# Changing an antibody Fv against a nucleotide-binding domain-containing protein

The target was a nucleotide-binding domain-containing protein from Alphaproteobacteria.

Target sequence (residues carry no prefix): MHQPTVLRSLHLQSPTWQNAEHVSRNVQVFAEYCSSQYSITRHRISSGEALPPRGGLWFDVRVNKFQTVPNDCYVRWRITNTGAVAMALNKGCGGFEKPIDAYRRWESLEYRGVHMAEAFIIRKADNRLVGFSDPFYVVIQ

Starting Fv (heavy chain H: and light chain L:, each numbered sequentially): VH: QVQLVQSGAEVKKPGASVKVSCKASGYTYTDLNSSWVRQAPGQGLEWMGVIRSDGKAKYAQKLQGRVTMTTDTSTSTAYMELRSLRSDDTAVYYCARDDDDGDIVWGQGTTVTVSS VL: DIQMTQSPSSLSASVGDRVTITCRASEDIFMFLSWYQQKPGKAPKLLIYAASILETGVPSRFSGSGSGTDFTLTISSLQPEDFATYYCQQDIPDGTFGQGTKLEIK

Predicted structure:
């Protein structure tokens, strides 16, 4: 899978935070394919896996591979939608979104294209970025 | 590693309410949904509803207006309250929840008996 | 609510038999269907989710298939411990169950 060129062409919003002295890249996004936000059965998917425009994904985040985000931090999500339909509808730009449930974020699978999710971990005390993830890619066909 | 422990059996009269608790232990994650399922004696499983960790819930249409589900994330406990009890609410009430590995963990069940 | 209809309601089979249980949804639920096993006096146990994915620790003689409205649970070689009642459940967006299939050995 090539890294999409879409990152260079997007109009991304500026973050509301500055970097901390040390910013970790040991931040992992994972996604689970579900029928709805209320499902209790979860199907873990891999980054780049192709999915139909049915159901949705719970995105969640771990630090140091398996640890939860510390409670003195908060999370912001950047969901970037690409493809001709998303760009034609002016939905290709990613802003920073709050989690919907604890640290996780729900996204319905609606538009064909390559989409990605990024997690940003910010320390509450001084509002500084302490970690962020690689993109998690979603291919909707 | 994950366990769900439910409150004890209840005997109620018609018209009363019951509130069943479901305490989770061994969970690393706090953002998992909880579902409630009941089973009348000799009958099949009946889905009652589901609640997200942020308190948003969906209920079976049959029970809409009589059931309330809540969560307390500080104690890792989910609650189901059923009001205006009838004799046909006699059942074993189960909570169910994802575990950290994507399996489903069930509580041991809570017997609620409604009799006059 | 989506209606889930299982067939048969009960069946008897011998050890070693191939057993098939079906589940039909009143609406298209794609692949969002689970199968559970329940033994008397016990909570249900998840066998299969997403129509065909076997849960960890479940024997490989269990398999699931289907998409849309018609789904099948198959036990390829029945064992004595498979005596139980089996339920399908859809999870879009509510979690209605089928009425159950009681499997009796012998």

All structures and binding outcomes were predicted by computation, and none was measured.

## Trial 1: H:D31→E and H:S35→R

In the starting design, the first baseline, H:D31 of CDR-H1 formed a salt bridge with target R104 and lay near D60, while H:S35 rested against I40. Predicted binding was much weaker, and the variant could not be placed reliably. Both replacements were longer, so either may have crowded a close fit.

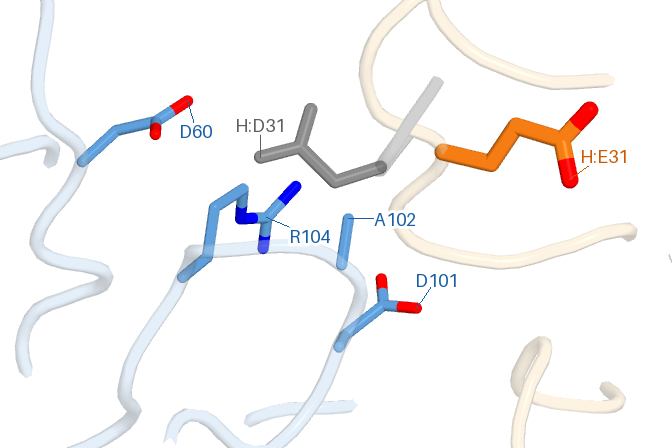
H:D31→E near target D60, D101, A102 and R104, with the old side chain gray, the new one orange and the target blue. In every panel, a dashed line is a polar contact in that particular model; only those that persist from model to model count as bonds in the text.

## Trial 2: H:R52→H and L:Y49→L

H:R52 in CDR-H2 hydrogen-bonded to Q37 and lay against Y38; the framework residue L:Y49 touched T41 and H43. The variant was predicted to bind far worse, with no dependable binding geometry. Histidine lacks arginine's reach and leucine lacks tyrosine's flat ring, and either loss could have mattered.

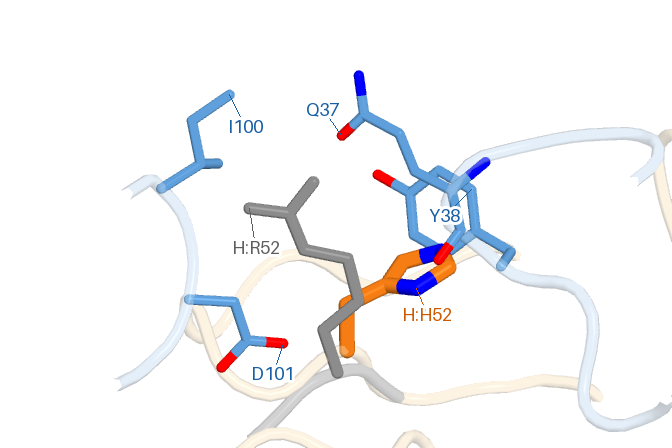
H:R52→H overlaid on the baseline pose, near target Q37 and Y38.

## Trial 3: H:K56→D and L:I92→Y

H:K56 in CDR-H2 only grazed Y38, and L:I92 in CDR-L3 leaned on S35. Predicted binding was essentially unchanged, so the baseline stayed. The aspartate packed against Y38 and hydrogen-bonded to it, while the tyrosine kept the S35 contact. An added hydrogen bond need not help, perhaps because it merely replaces one with water.

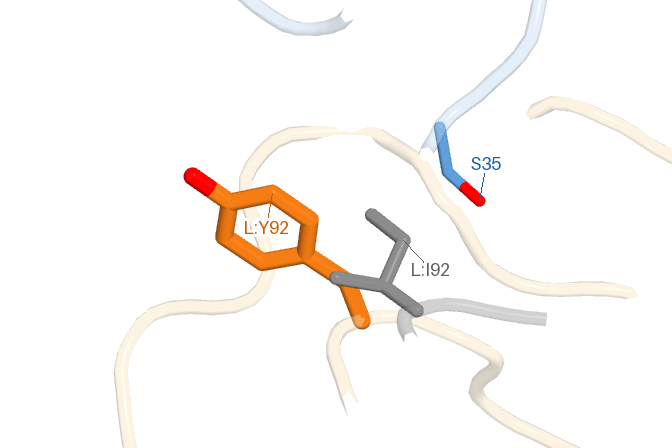
L:I92→Y beside target S35.

## Trial 4: L:F32→P and L:I53→F

The ring of L:F32 in CDR-L1 covered Y33, C34, S35 and G55, and L:I53 in CDR-L2 met H43. The predicted effect was strongly negative, leaving the complex uncertain. Proline removed a broad aromatic surface and may have bent the loop, though extra bulk near H43 could also have interfered.

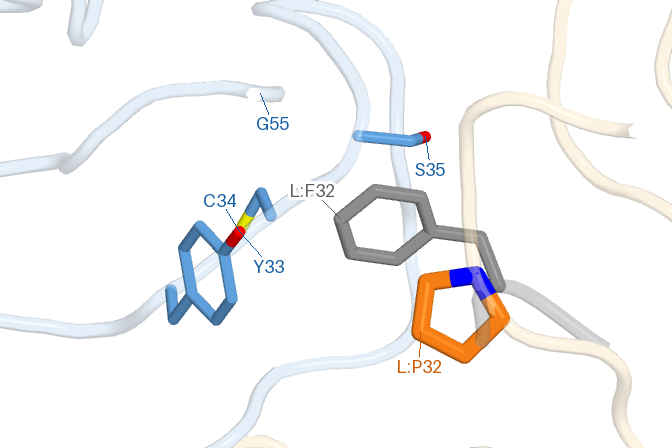
L:F32→P overlaid on the baseline pose, with target Y33, C34, S35 and G55.

## Trial 5: H:K58→R, L:D28→N, L:F30→M and L:P93→S

H:K58 lay against Y38. In CDR-L1, L:D28 paired with R54, and L:F30 touched Y33, P52 and R54; L:P93 had no lasting target contact. By the model, this variant was much less likely to bind, and its position was unresolved. Removing both a charge and a ring beside R54 was one plausible cause.

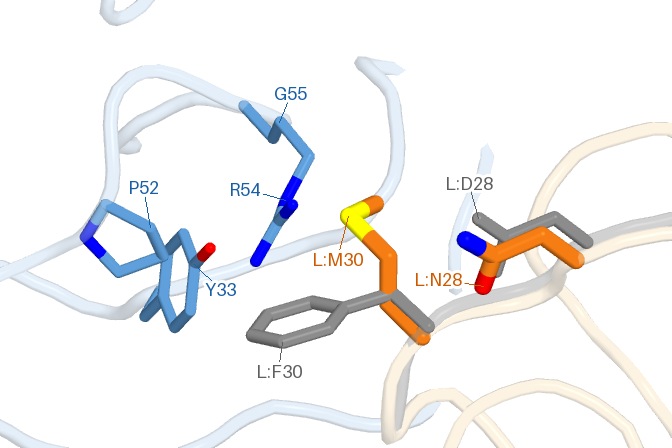
L:F30→M and L:D28→N near target Y33, P52, R54 and G55.

## Trial 6: H:R52→W, H:D54→L, H:I104→N and L:D28→S

H:R52 engaged Q37 and Y38, H:D54 sat near the similarly charged D101, H:I104 touched I40 and T41, and L:D28 paired with R54. Predicted binding was far weaker, with no trustworthy pose. Any relief of repulsion near D101 was apparently outweighed, possibly by lost polar pairings or by a polar amide facing hydrophobic I40.

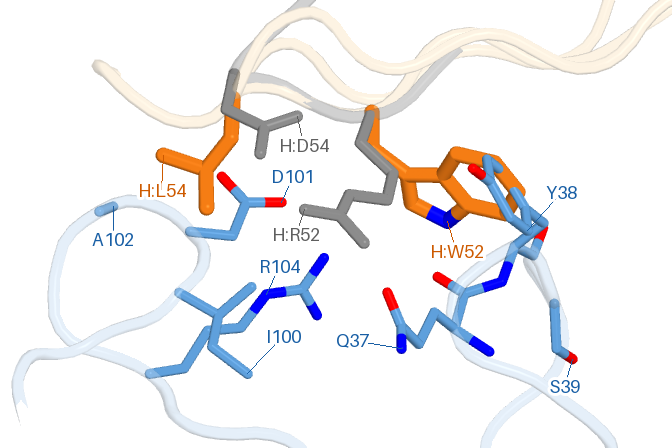
H:R52→W and H:D54→L overlaid on the baseline pose, near target Q37, Y38 and D101.

## Trial 7: H:D31→K and H:K58→F

H:D31 held its salt bridge with R104, and H:K58 in CDR-H2 flanked Y38. The pair was predicted to bind much worse and could not be positioned with confidence. Lysine would repel R104, but charge-preserving glutamate had also appeared in a poor variant, so length might matter too. Neither trial isolated this position.

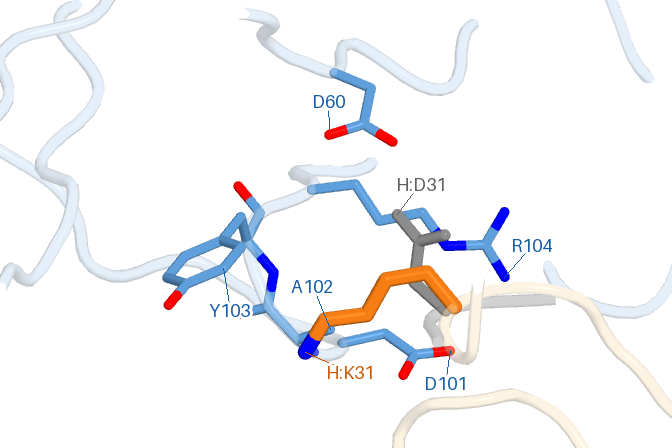
H:D31→K overlaid on the baseline pose, near target D60, D101 and R104.

## Trial 8: H:T28→R, H:L32→D, H:A96→K and L:D91→Q

H:T28 brushed T68, H:L32 brushed R42 and R104, and H:A96 just reached I40. L:D91 in CDR-L3 hydrogen-bonded to S35, S39 and T41. The predicted effect was large and negative, and no reliable complex emerged. Glutamine may have disrupted those bonds, or the new charges may have disturbed the heavy-chain loops.

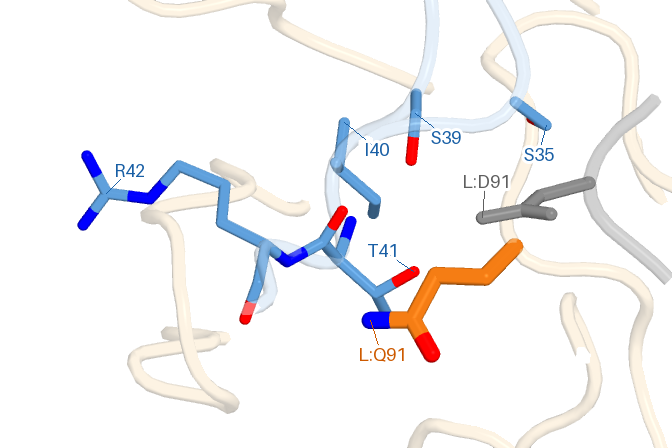
L:D91→Q overlaid on the baseline pose, near target S35, S39 and T41.

## Trial 9: H:N33→I and H:G102→D

H:N33 in CDR-H1 touched Y38 and hydrogen-bonded to the backbone of Q37, Y38 and S39. H:G102 in CDR-H3 had only marginal contact with R42. Predicted binding was stronger, and both changes entered the baseline.

The isoleucine packed against I40, while the aspartate lay near negatively charged E32. H:D98 lost its contact with I40, H:D99 its backbone bond to R42, and H:I104 its contact with T41. Hydrophobic packing can outweigh hydrogen bonds that are costly to bury, which may explain the gain, but the two changes were not separated.

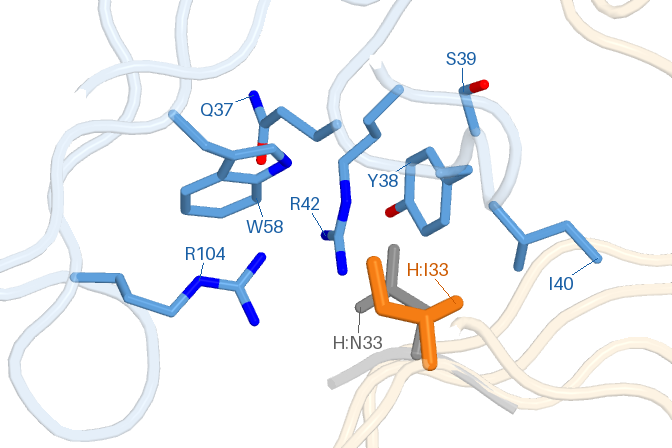
H:N33→I near target Q37, Y38, S39 and I40.

## Trial 10: L:D91→H and L:P93→S

L:D91 now hydrogen-bonded to S35 and S39, and L:P93 skimmed S36. The model found the variant far less likely to bind and gave it no clear placement. Histidine probably matched the serine hydroxyls less well than a compact carboxylate, although losing proline could also have loosened CDR-L3.

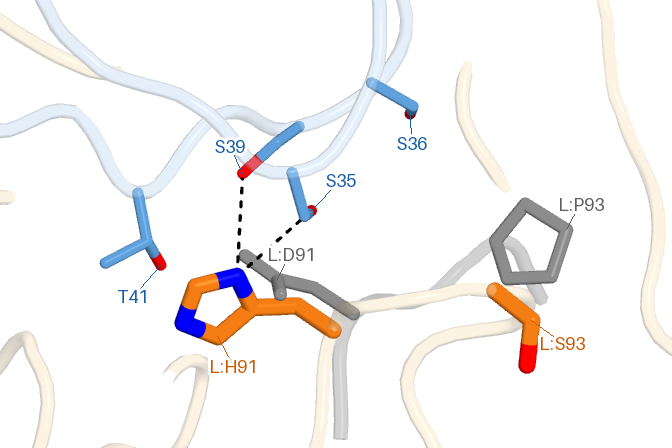
L:D91→H and L:P93→S near target S35, S36, S39 and T41.

## Trial 11: H:A57→T and L:D94→G

H:A57 lay at the edge of Y38, and L:D94 made no consistent target contact. The predicted effect was neutral, and the baseline was kept. The new residues remained just as peripheral, which probably explained the tolerance.

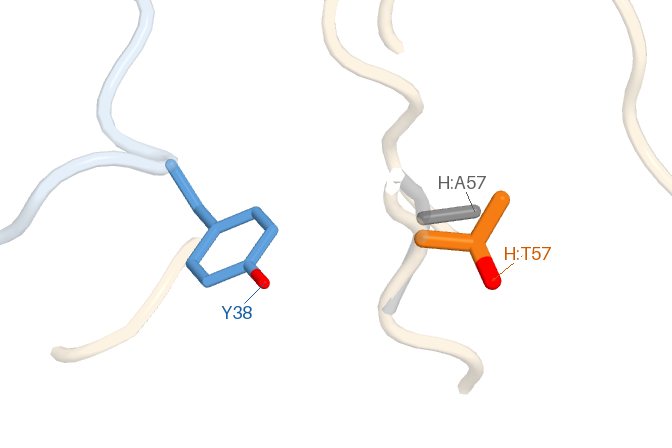
H:A57→T beside target Y38.

## Trial 12: H:Y29→L, H:S35→F, H:R52→M and H:D98→W

H:Y29 touched T68, H:S35 touched I40, H:R52 engaged Q37 and Y38, and H:D98 formed a salt bridge with R42. The variant was predicted to bind far worse, and its pose was unreliable. Large rings may have crowded I40 and R42, while methionine could not reproduce arginine's hydrogen bonding.

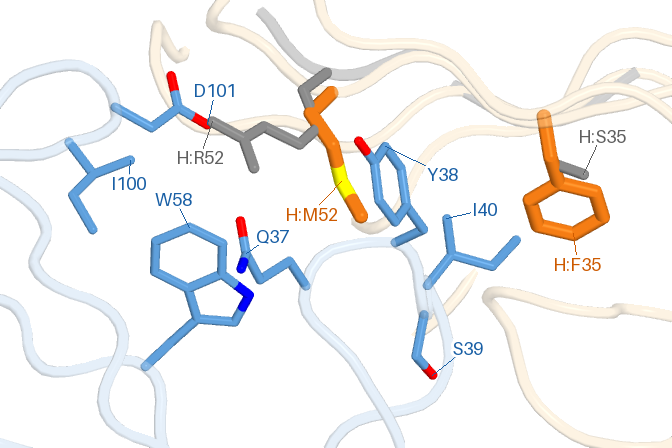
H:R52→M and H:S35→F overlaid on the baseline pose, near target Q37, Y38 and I40.

## Trial 13: L:D28→E and L:I92→N

L:D28 paired with R54, and L:I92 rested on S35. Predicted binding stayed about the same, as did the baseline. Asparagine still touched S35, but glutamate lost the salt bridge. L:F30 left P52 and L:M31 left Y33, while H:D31 gained a salt bridge with R42. The R54 pairing therefore seemed dispensable here, unless that gain compensated for it.

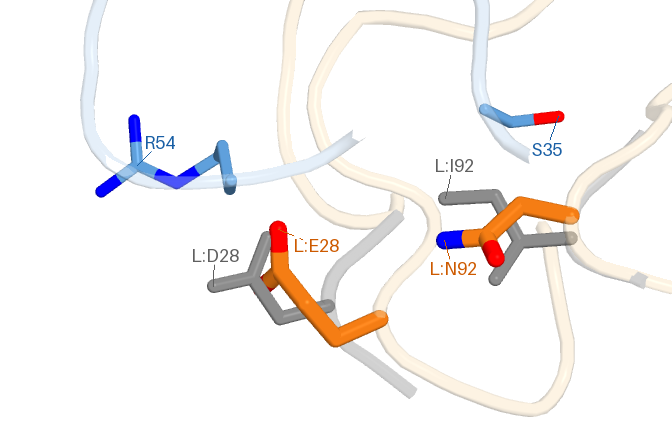
L:I92→N and L:D28→E with target S35 and R54.

## Trial 14: L:Y49→E and L:I92→S

L:Y49 lay against T41 and H43, and L:I92 against S35. Predicted binding was much stronger, making this pair part of the baseline.

Glutamate kept only the T41 contact, and serine scarcely reached S35. Across the interface, H:T30 gained a backbone hydrogen bond to R104 and H:L32 packed against R42 and W58, while H:S35 left I40. The local contacts did not explain the gain; smaller light-chain side chains may have let the heavy chain settle differently.

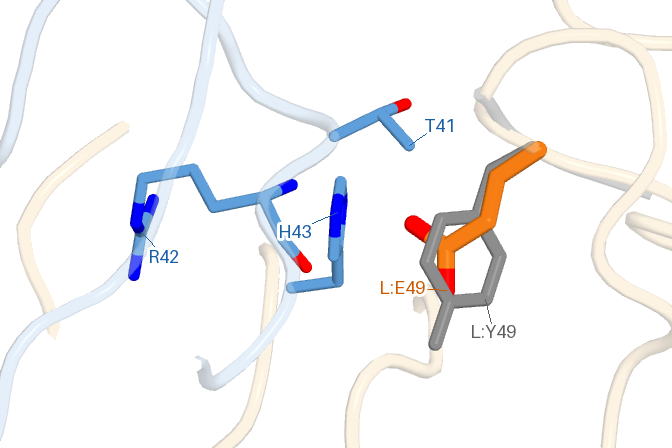
L:Y49→E near target T41, R42 and H43.

## Trial 15: H:S34→V, H:D98→P, H:D100→E and L:E49→Y

H:S34 had no stable target contact. In CDR-H3, H:D98 paired with R42 and H:D100 only grazed R44; L:E49 touched T41. This variant was predicted to bind better, and it became the baseline.

Proline gave up the salt bridge but packed against I40 and R42. The longer H:E100 formed a salt bridge with R44, the restored tyrosine regained H43, and valine stayed clear of the target. H:Y29 gained hydrogen bonds to E32 and R42, whereas H:L32 lost its packing and H:D31 its backbone bond to R104. Better reach and packing plausibly helped, though no single change could be credited. Glutamate at L:49 was evidently not essential in this combination.

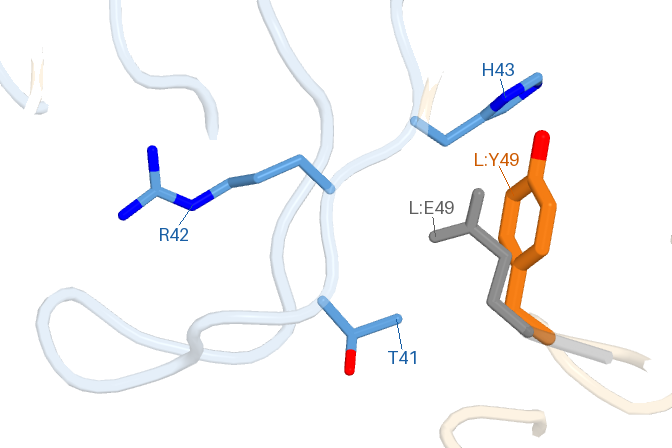
L:E49→Y near target T41, R42 and H43.

## Trial 16: H:D54→W and L:D91→Y

H:D54 touched D101 despite their like charges, and L:D91 hydrogen-bonded to S35, S39 and T41. The predicted effect was strongly negative, so neither change was kept.

Tryptophan packed against W58 and D101, and H:R52 gained a salt bridge with D101. Tyrosine touched T41 and kept the backbone bond to S35, but the side-chain hydrogen bonds vanished. H:T30 also lost D60 and R62, and H:Y29 its packing on E32. The new contacts apparently could not repay these losses.

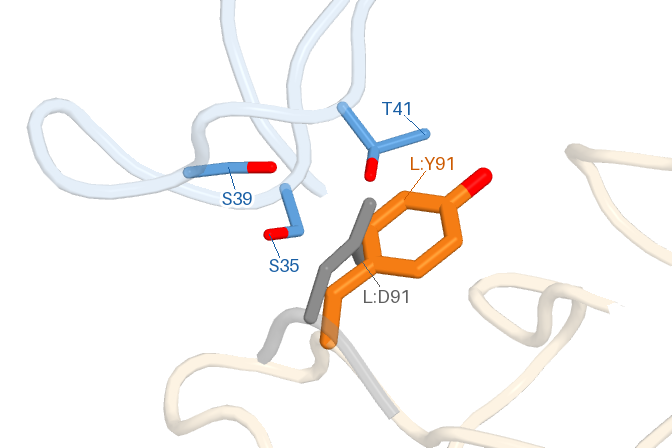
L:D91→Y with target S35, S39 and T41.

## What the predictions favor

The best design came from trial 15. It carried H:N33→I, H:S34→V, H:D98→P, H:D100→E, H:G102→D and L:I92→S, and was predicted to bind far better than the start, with a confidently modelled interface.

Final Fv: VH: QVQLVQSGAEVKKPGASVKVSCKASGYTYTDLIVSWVRQAPGQGLEWMGVIRSDGKAKYAQKLQGRVTMTTDTSTSTAYMELRSLRSDDTAVYYCARPDEDDDIVWGQGTTVTVSS VL: DIQMTQSPSSLSASVGDRVTITCRASEDIFMFLSWYQQKPGKAPKLLIYAASILETGVPSRFSGSGSGTDFTLTISSLQPEDFATYYCQQDSPDGTFGQGTKLEIK

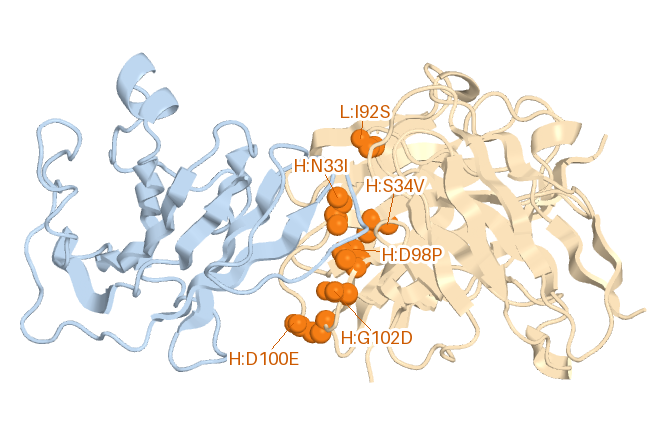
The final complex, with the target pale blue, the binder pale orange and side chains that differ from the start as orange spheres.

The predictions favored a binder built around the target stretch from E32 to R44. Nonpolar side chains at H:33, H:98 and H:104 surrounded I40, alongside a small serine at H:35. Aromatic L:F32 covered Y33 through S35, and L:Y49 met T41 and H43. Short, acidic L:D91 suited the hydroxyls of S35, S39 and T41, while long H:R52 reached Q37 and Y38. Acidic residues answered the target's arginines: H:D31 for R42 and R104, and H:E100 for R44.

Every variant that replaced H:D31, H:R52, L:F32 or L:D91, or enlarged H:S35, had much weaker predicted binding. Those changes always came with others, so the case for avoiding them was suggestive only. L:92 accepted varied side chains, with serine in the best design, and no variant showed a net benefit from removing the like charge at H:54.